Scientist: The target is a DUF982 domain-containing protein from Rhizobium: MSAIGWLVVLVERNQAVYIIASAEDALDLLFSDWPVNSGLPFILAMEACGGAATGAVTEEEAQFAFLAAAMDARVPFDFPK

The starting antibody Fv is: VH: QVQLVQSGAEVKKPGSSVKVSCKASGGASTIPNLSWVRQAPGQGLEWMGWINAGDGGTNYAQKFQGRVIITADESSNTAYMELNSLKSEDTAVYYCAKWVNKYAELEGELVNERIMIWGQGTMVTVSS VL: DIVLTQTPLSLPVSLGDQASISCRSSQSLDDGYPPNPLHWYLQKPGQSPKLLIYKVSRRASGVPDRFSGSGSGTDFTLKISRVEAEDLGVYFCSQTDYDRRMTFGAGTKLELK

The predicted pose of the binder on its target:
């Protein structure tokens, strides 16, 4: 079950698939297993996902920032059906 | 499950350098974000720095800036911590550590868990 | 840098006692963006540290429910409802900021009276 406003996303990292159902899930992945540690899309995703975790930003806004960071870092993702 | 296995104990003279390795094995995870922490005998834990193996980026604690070099080799899933200009005060156990994510089922629901895993430690003794 | 101050530094107990360990940070851990998570570790003699509690109150896998964490802002507490022999060792609080820099408290030694 995903957070309201967050569509479940499947993210591939290092031959593993991660189920990202919330900004908190995204923040944990950005924090521990992301391929870059700098650049504007990464920083904005960290801030937005952190803001959603505290309620300062919507989950939908955080997902947009997270997916932008994934595209920038060339991290593959897909939506389950 | 992911394990971190470190190189063996070392005895060094003052002024020399040491390079400790940390190899990740098991599971699908690599070592994209890995920290080094040391503990002098009878003392607390002291963070030294981290590396992202994906882009080679590092971040070092101020105390070690200029003396520590952390590197990684993605092809072997191994990170290295090199500490230069060793002094007797550098006698410590050196640990590598990383966060991993683990999915678990609890009462029929899938939950995310984060686990901090630590290597077994590498004793480095600096003596004249 | 954030300083974590643990009290007490030594906590003598009898088995079955309740134990309570405090960690106070020099800055609020709620004010960061994202906020800085607070974690607890146990280190038994001759072993590497082992995660007990992450993100203030979440028990790591395999950690018994007699361990609980709470707190916010600058004040955090680890409680053990009934101390068992396997719980003896040194407890550390730790925080990690979003630059993944870590700091640790000095530790609290839980030991038999």
């Amino acid at each position: 079950m995903s957070a309201i406003g967050w569509l479940v996303v499947l993210v591939e990292r290092n031959q593993a698939v991660y189920i990202i159902a919330s900004a908190e899930d995204a923040l944990d992945l950005l924090f521990s297993d992301w391929p870059v540690n700098s650049g504007l899309p990464f920083i904005l995703a960290m801030e937005a996902c952190g803001g959603a975790a505290t309620g300062a930003v919507t989950e939908e806004e955080a997902q947009f920032a997270f997916l932008a960071a994934a595209m920038d870092a060339r991290v593959p993702f897909d939506f389950p059906k | 499950q992911v394990q971190l296995v470190q190189s063996g104990a070392e005895v060094k003279k003052p002024g020399s350098s040491v390079k400790v390795s940390c190899k990740a094995s098991g599971g699908a995870s690599t070592i994209p974000n890995l920290s080094w922490v040391r503990q002098a005998p009878g003392q607390g834990l002291e963070w030294m720095g981290w590396i992202n193996a994906g882009d080679g980026g590092t971040n070092y604690a101020q105390k070690f800036q200029g003396r520590v070099i952390i590197t990684a080799d993605e092809s072997s899933n191994t990170a290295y911590m090199e500490l230069n200009s060793l002094k007797s005060e550098d006698t410590a156990v050196y640990y590598c550590a990383k966060w991993v994510n683990k999915y678990a089922e609890l009462e029929g629901e899938l939950v995310n868990e984060r686990i901090m895993i630590w290597g077994q430690g590498t004793m480095v003794t600096v003596s004249s | 840098d954030i300083v974590l101050t643990q009290t007490p530094l030594s906590l003598p107990v009898s088995l079955g006692d309740q134990a309570s360990i405090s960690c106070r940070s020099s800055q609020s851990l709620d004010d960061g963006y994202p906020p800085n998570p607070l974690h607890w570790y146990l280190q038994k003699p001759g072993q590497s540290p082992k995660l007990l509690i992450y993100k203030v109150s979440r028990r790591a896998s395999g950690v018994p429910d007699r361990f609980s964490g709470s707190g916010s802002g600058t004040d955090f507490t680890l409680k053990i409802s009934r101390v068992e022999a396997e719980d003896l060792g040194v407890y550390f609080c730790s925080q990690t900021d979003y630059d993944r820099r870590m700091t640790f408290g000095a530790g609290t030694k839980l030991e038999l009276k």

All structures and outcomes here come from computational prediction, not measurement.

The first round is L:R100G, numbering sequentially along each chain, with L: for light and H: for heavy. The arginine rests on target F31 and hydrogen bonds to its backbone and to N37. Does binding go down?

Colleague: Yes, predicted binding falls sharply, and the binder cannot be placed reliably. Glycine probably leaves nothing to replace those side-chain contacts.

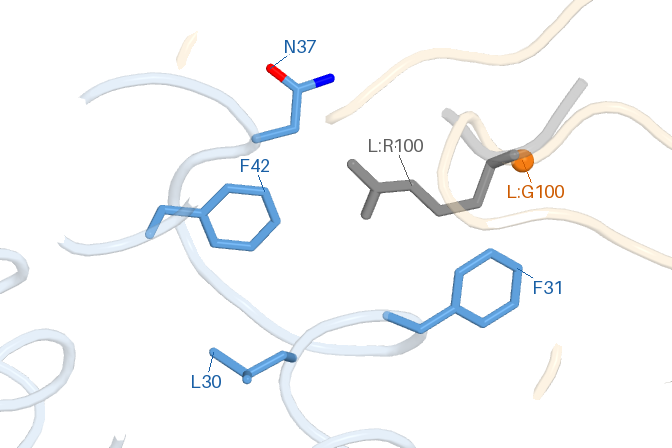
L:R100G near target F31 and N37, with the old side chain gray, the new one orange and target residues blue. Throughout, dashed lines are the polar contacts of just the one model drawn; the description keeps to bonds found in a majority of the models.

Scientist: H:K98 forms a salt bridge with target D33. Would H:K98D strengthen the grip?

Colleague: No, the modelled grip weakens. The new contacts are uncertain, but the charge reversal probably turns attraction into repulsion.

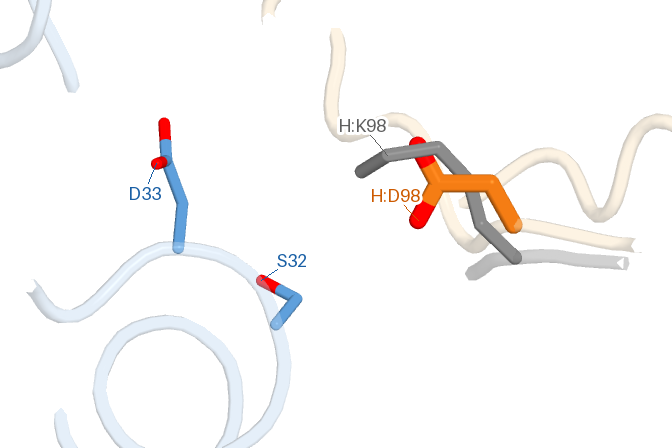
H:K98D beside target S32 and D33.

Scientist: H:N52 hydrogen bonds to target N37 and the W34 backbone, while H:D55 touches V36 and bonds to the P35 and N37 backbone. What do H:N52Y and H:D55Q together do to complex formation?

Colleague: It is predicted to be strongly disfavoured, with no dependable arrangement. Larger side chains may disrupt this close network, though the pair cannot show each mutation's share.

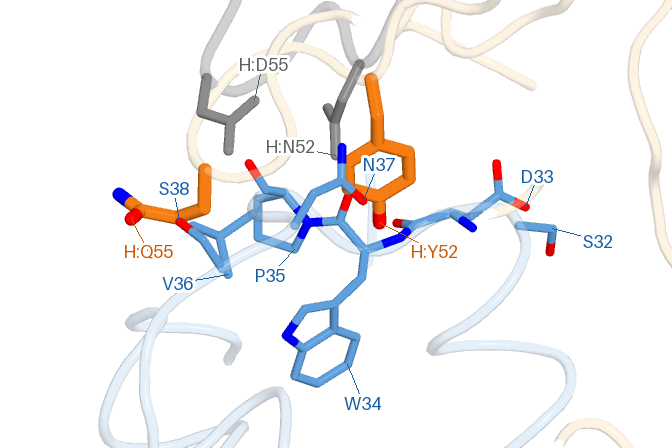
H:N52Y and H:D55Q overlaid on the parent pose, along target W34 to N37.

Scientist: With H:N52D alone, facing the same target W34 and N37, would the binder hold more firmly?

Colleague: No, less firmly in the prediction, and its placement is unclear. Aspartate keeps the size but adds charge and loses a hydrogen bond donor, suggesting that the amide matters.

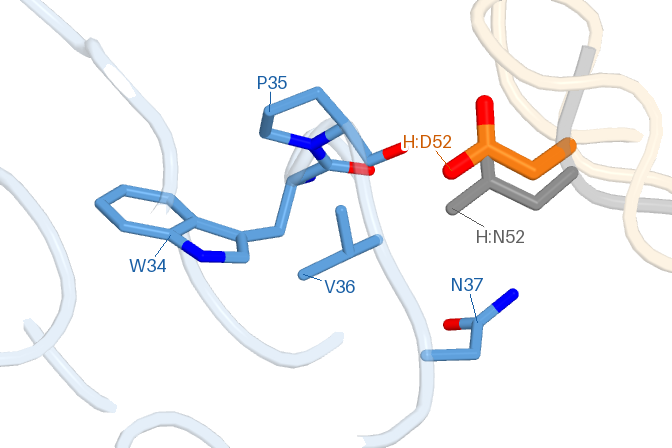
H:N52D overlaid on the parent pose, near target W34 and N37.

Scientist: L:Y33 lies against target E47. Is binding increased, decreased or unchanged by L:Y33Q?

Colleague: Decreased, as computed. Glutamine touches target G51 instead, and H:D55 loses its contacts with target P35 and V36. The ring may help seat the binder as a whole.

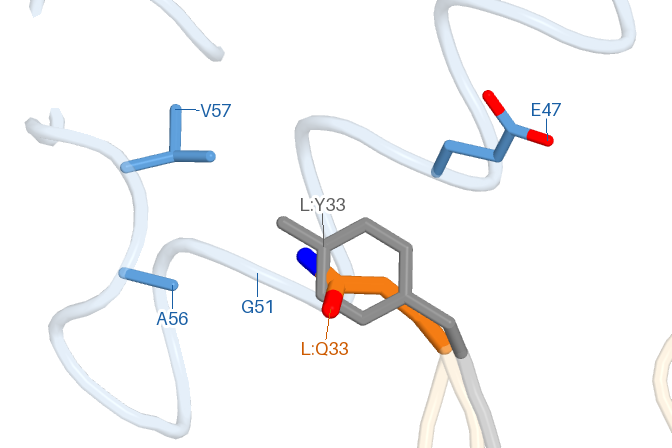
L:Y33Q with target E47 and G51.

Scientist: H:R114 presses against target D28 and forms a salt bridge with it. Does H:R114T hurt binding?

Colleague: No, it is predicted to help, and this becomes the parent sequence. Threonine still touches D28, now with a hydrogen bond. H:W99 gains contact with target F31 and S32, although H:Y103 leaves target Y18. The shorter side chain may let the tryptophan settle closer.

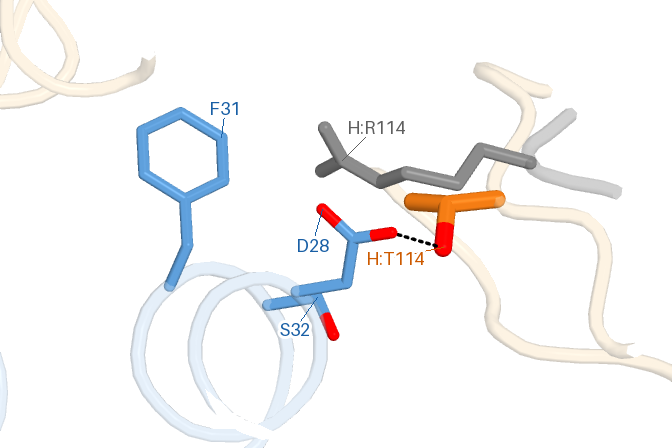
H:R114T beside target D28, F31 and S32.

Scientist: H:N101 touches target Y18 and hydrogen bonds to S32. Does binding drop after H:N101W?

Colleague: No, predicted binding stays about level, so the parent sequence stands. Tryptophan spreads over target Y18, I20, D25, D28 and L29, but the S32 bond disappears, as do the bond from H:T114 to target D28 and the contact of L:Y33 with target G50. Gains and losses may cancel.

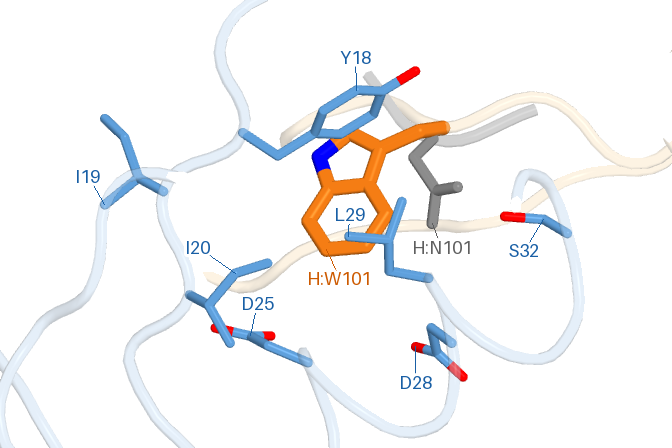
H:N101W among target Y18, I20, D25, D28 and L29.

Scientist: H:A28 only grazes target N14, and H:N101 still meets Y18 and S32. Would H:A28P with H:N101P tighten the grip?

Colleague: Yes, the modelled grip strengthens, and both join the parent sequence. H:P28 rests on target A16 and Y18, and H:P101 on Y18, D28 and L29. H:K102 gains a salt bridge to target D25 and H:Y103 returns to Y18, while L:R100 loses its bonds to the target backbone. The prolines may steady their loops, but neither can take sole credit.

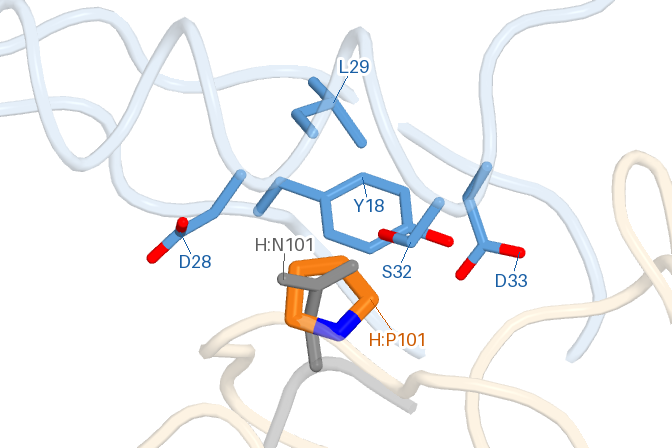
H:N101P with target Y18, D28 and L29.

Scientist: H:L106 leans on target Q15, and their backbones share a hydrogen bond. What is the prediction for H:L106D?

Colleague: Complex formation is predicted to be heavily disfavoured. Aspartate keeps no stable target contact, and H:N33 loses a bond to target N37, although L:R100 recovers its backbone bonds. Leucine's packing probably helps hold the two backbones together.

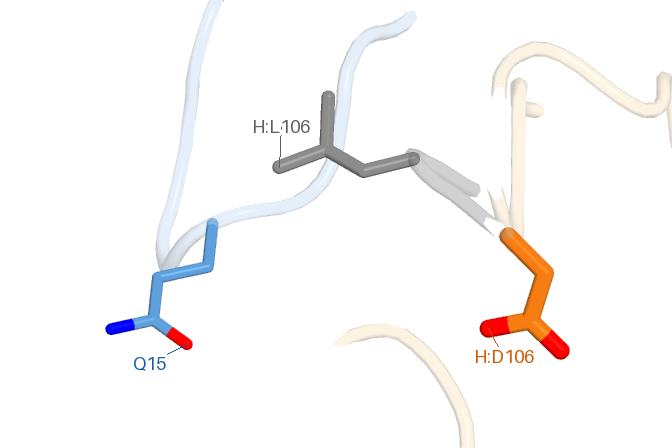
H:L106D with target Q15.

Scientist: H:P101 sits against target Y18, D28 and L29. Would H:P101V give a firmer hold?

Colleague: No, a looser one is expected. Valine keeps Y18 and D28 but misses L29, and the salt bridge from H:K102 to target D25 goes. Since valine is also small and nonpolar, proline's backbone constraint probably contributes.

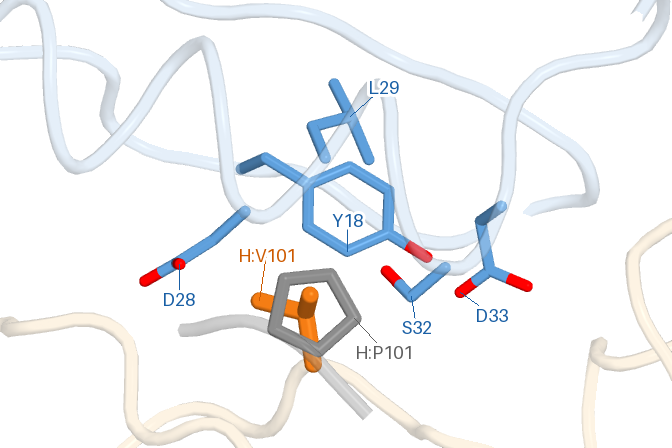
H:P101V near target Y18, D28 and L29.

Scientist: H:P32 contacts target D33 and W34. How would you classify the effect of H:P32Y on binding?

Colleague: As a predicted increase, so it enters the parent sequence. Tyrosine keeps both contacts and reaches target P35. H:T30 adds a backbone hydrogen bond to target D33, though H:P101 leaves D28. The broader ring probably covers this target loop better.

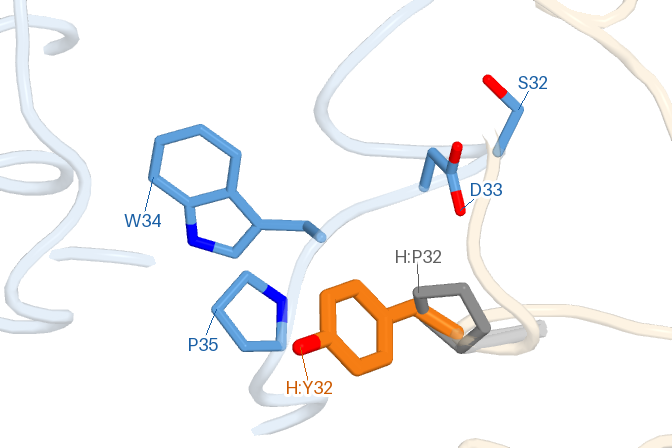
H:P32Y beside target D33, W34 and P35.

Scientist: H:T30 touches target R13 and hydrogen bonds to D33, while L:R100 touches target F31 and bonds to N37. Does combining H:T30K and L:R100I hurt?

Colleague: Yes, it hurts predicted binding badly, leaving no trustworthy arrangement. Lysine might be repelled by target R13, and isoleucine's side chain cannot bond to N37. Either mutation or both could be responsible.

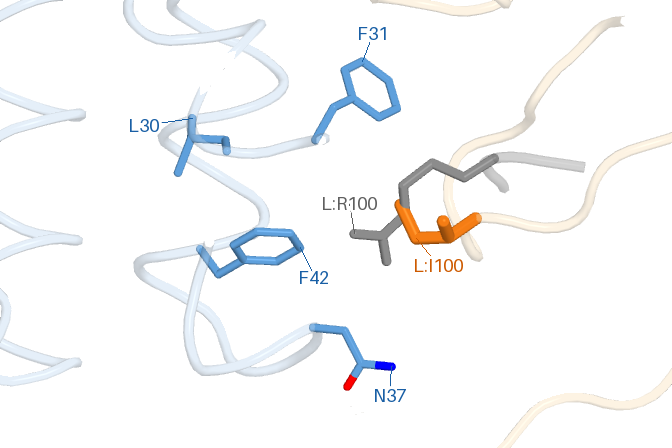
L:R100I near target F31 and N37.

Scientist: H:Y32 covers target D33 to P35, and H:L106 pairs with target Q15. Does binding fall with H:Y32I plus H:L106H?

Colleague: Yes, computed binding falls steeply, and the binder shifts. Isoleucine misses P35, histidine finds no lasting contact, and H:T30 loses its bonds to target D33. Both sites probably suffer, but their effects cannot be separated.

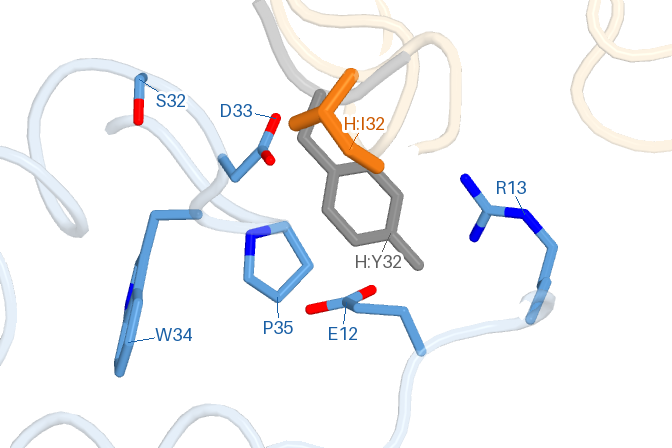
H:Y32I with target D33, W34 and P35.

Scientist: L:Y33 now only brushes target F31. Would L:Y33R improve the grip?

Colleague: No, the predicted grip is far weaker, with no reliable placement. So faint a contact does not explain this. As glutamine also fares worse here, tyrosine may support the loop's shape.

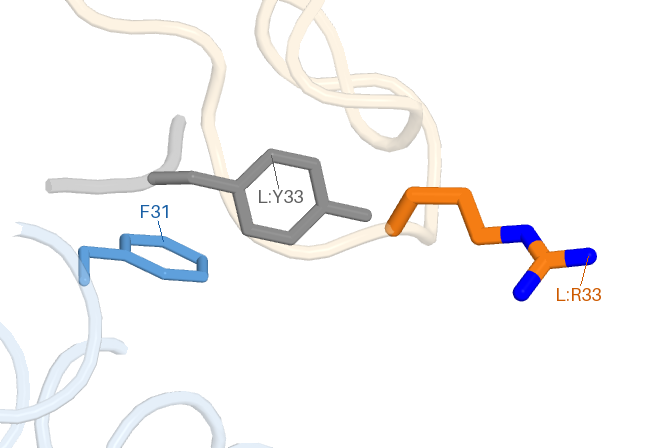
L:Y33R overlaid on the parent pose, near target F31.

Scientist: H:S29 skims target R13, Y18 and D33, and H:L110 just reaches target I19. How do H:S29N and H:L110F together affect complex formation?

Colleague: They are predicted to leave it essentially unaffected, and neither is kept. Asparagine hydrogen bonds to target N14 and phenylalanine settles on I19, but H:T30 loses its backbone bond to target D33, perhaps offsetting the gains.

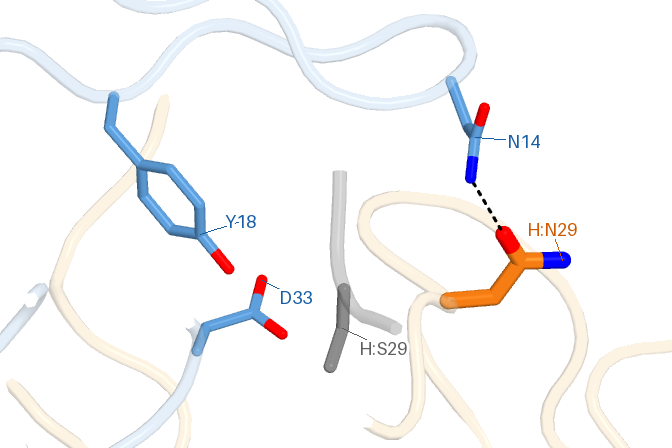
H:S29N among target N14, Y18 and D33.

Scientist: H:Y103 lies on target Y18, and H:L106 holds target Q15. With H:Y103R and H:L106I, would the binder hold more firmly?

Colleague: No, less firmly, as modelled. Arginine only grazes target I19, isoleucine has no persistent contact, and H:P28 also leaves target Y18. Losing the aromatic ring, changing leucine's shape, or both may be the cause.

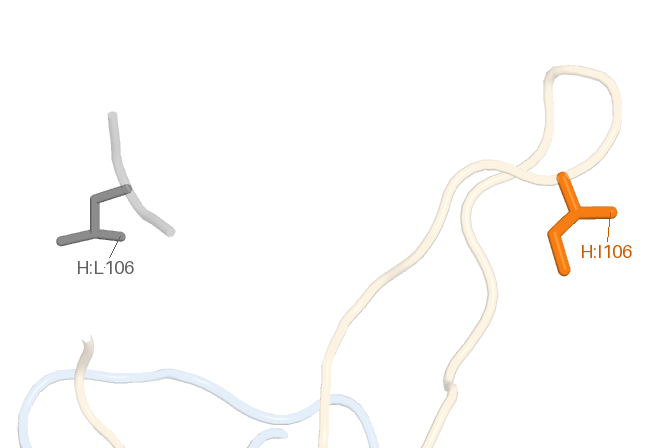
H:L106I with the parent binder overlaid on the new pose and no target residue near enough to draw.

Scientist: Which design comes out best overall?

Colleague: The one carrying H:A28P, H:P32Y, H:N101P and H:R114T, which is predicted to bind far better than the start: VH: QVQLVQSGAEVKKPGSSVKVSCKASGGPSTIYNLSWVRQAPGQGLEWMGWINAGDGGTNYAQKFQGRVIITADESSNTAYMELNSLKSEDTAVYYCAKWVPKYAELEGELVNETIMIWGQGTMVTVSS VL: DIVLTQTPLSLPVSLGDQASISCRSSQSLDDGYPPNPLHWYLQKPGQSPKLLIYKVSRRASGVPDRFSGSGSGTDFTLKISRVEAEDLGVYFCSQTDYDRRMTFGAGTKLELK

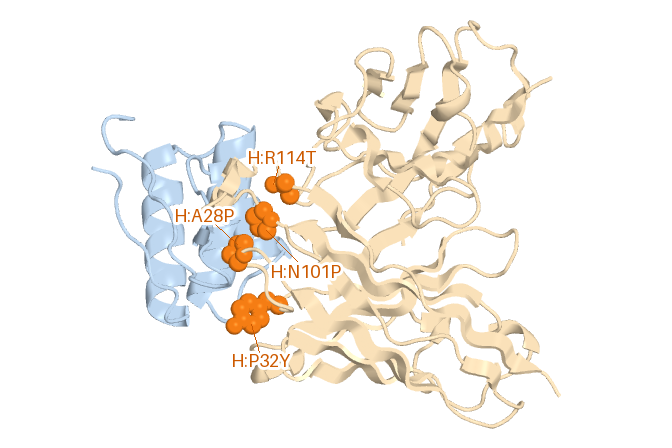
The final complex, with the target pale blue, the binder pale orange and the side chains changed from the start as orange spheres.

Scientist: What does this target want from a binder?

Colleague: The predictions favour a heavy-chain CDR3 that pairs its backbone with target Q15, V17 and I19, with leucine at H:106. Around target Y18 they favour rings: prolines at H:28 and H:101, alongside H:Y103. Along target F31 to N37, they prefer tyrosine at H:32, a small amide at H:52 next to H:D55, and arginine at L:100.

The target's acidic residues mostly meet positive partners: H:K98 for D33, H:K102 for D25, and L:K55 and L:R58 for E24, though only H:K98 is probed by mutation. At H:114, a short hydrogen-bonding threonine is preferred to arginine, with L:K55 still bridging to target D28.

The predictions argue against acids at H:52, H:98 and H:106, and against replacing L:Y33 with glutamine or arginine, however light its contact looks. Extra bulk, such as tryptophan at H:101, offers no expected gain when it costs existing hydrogen bonds.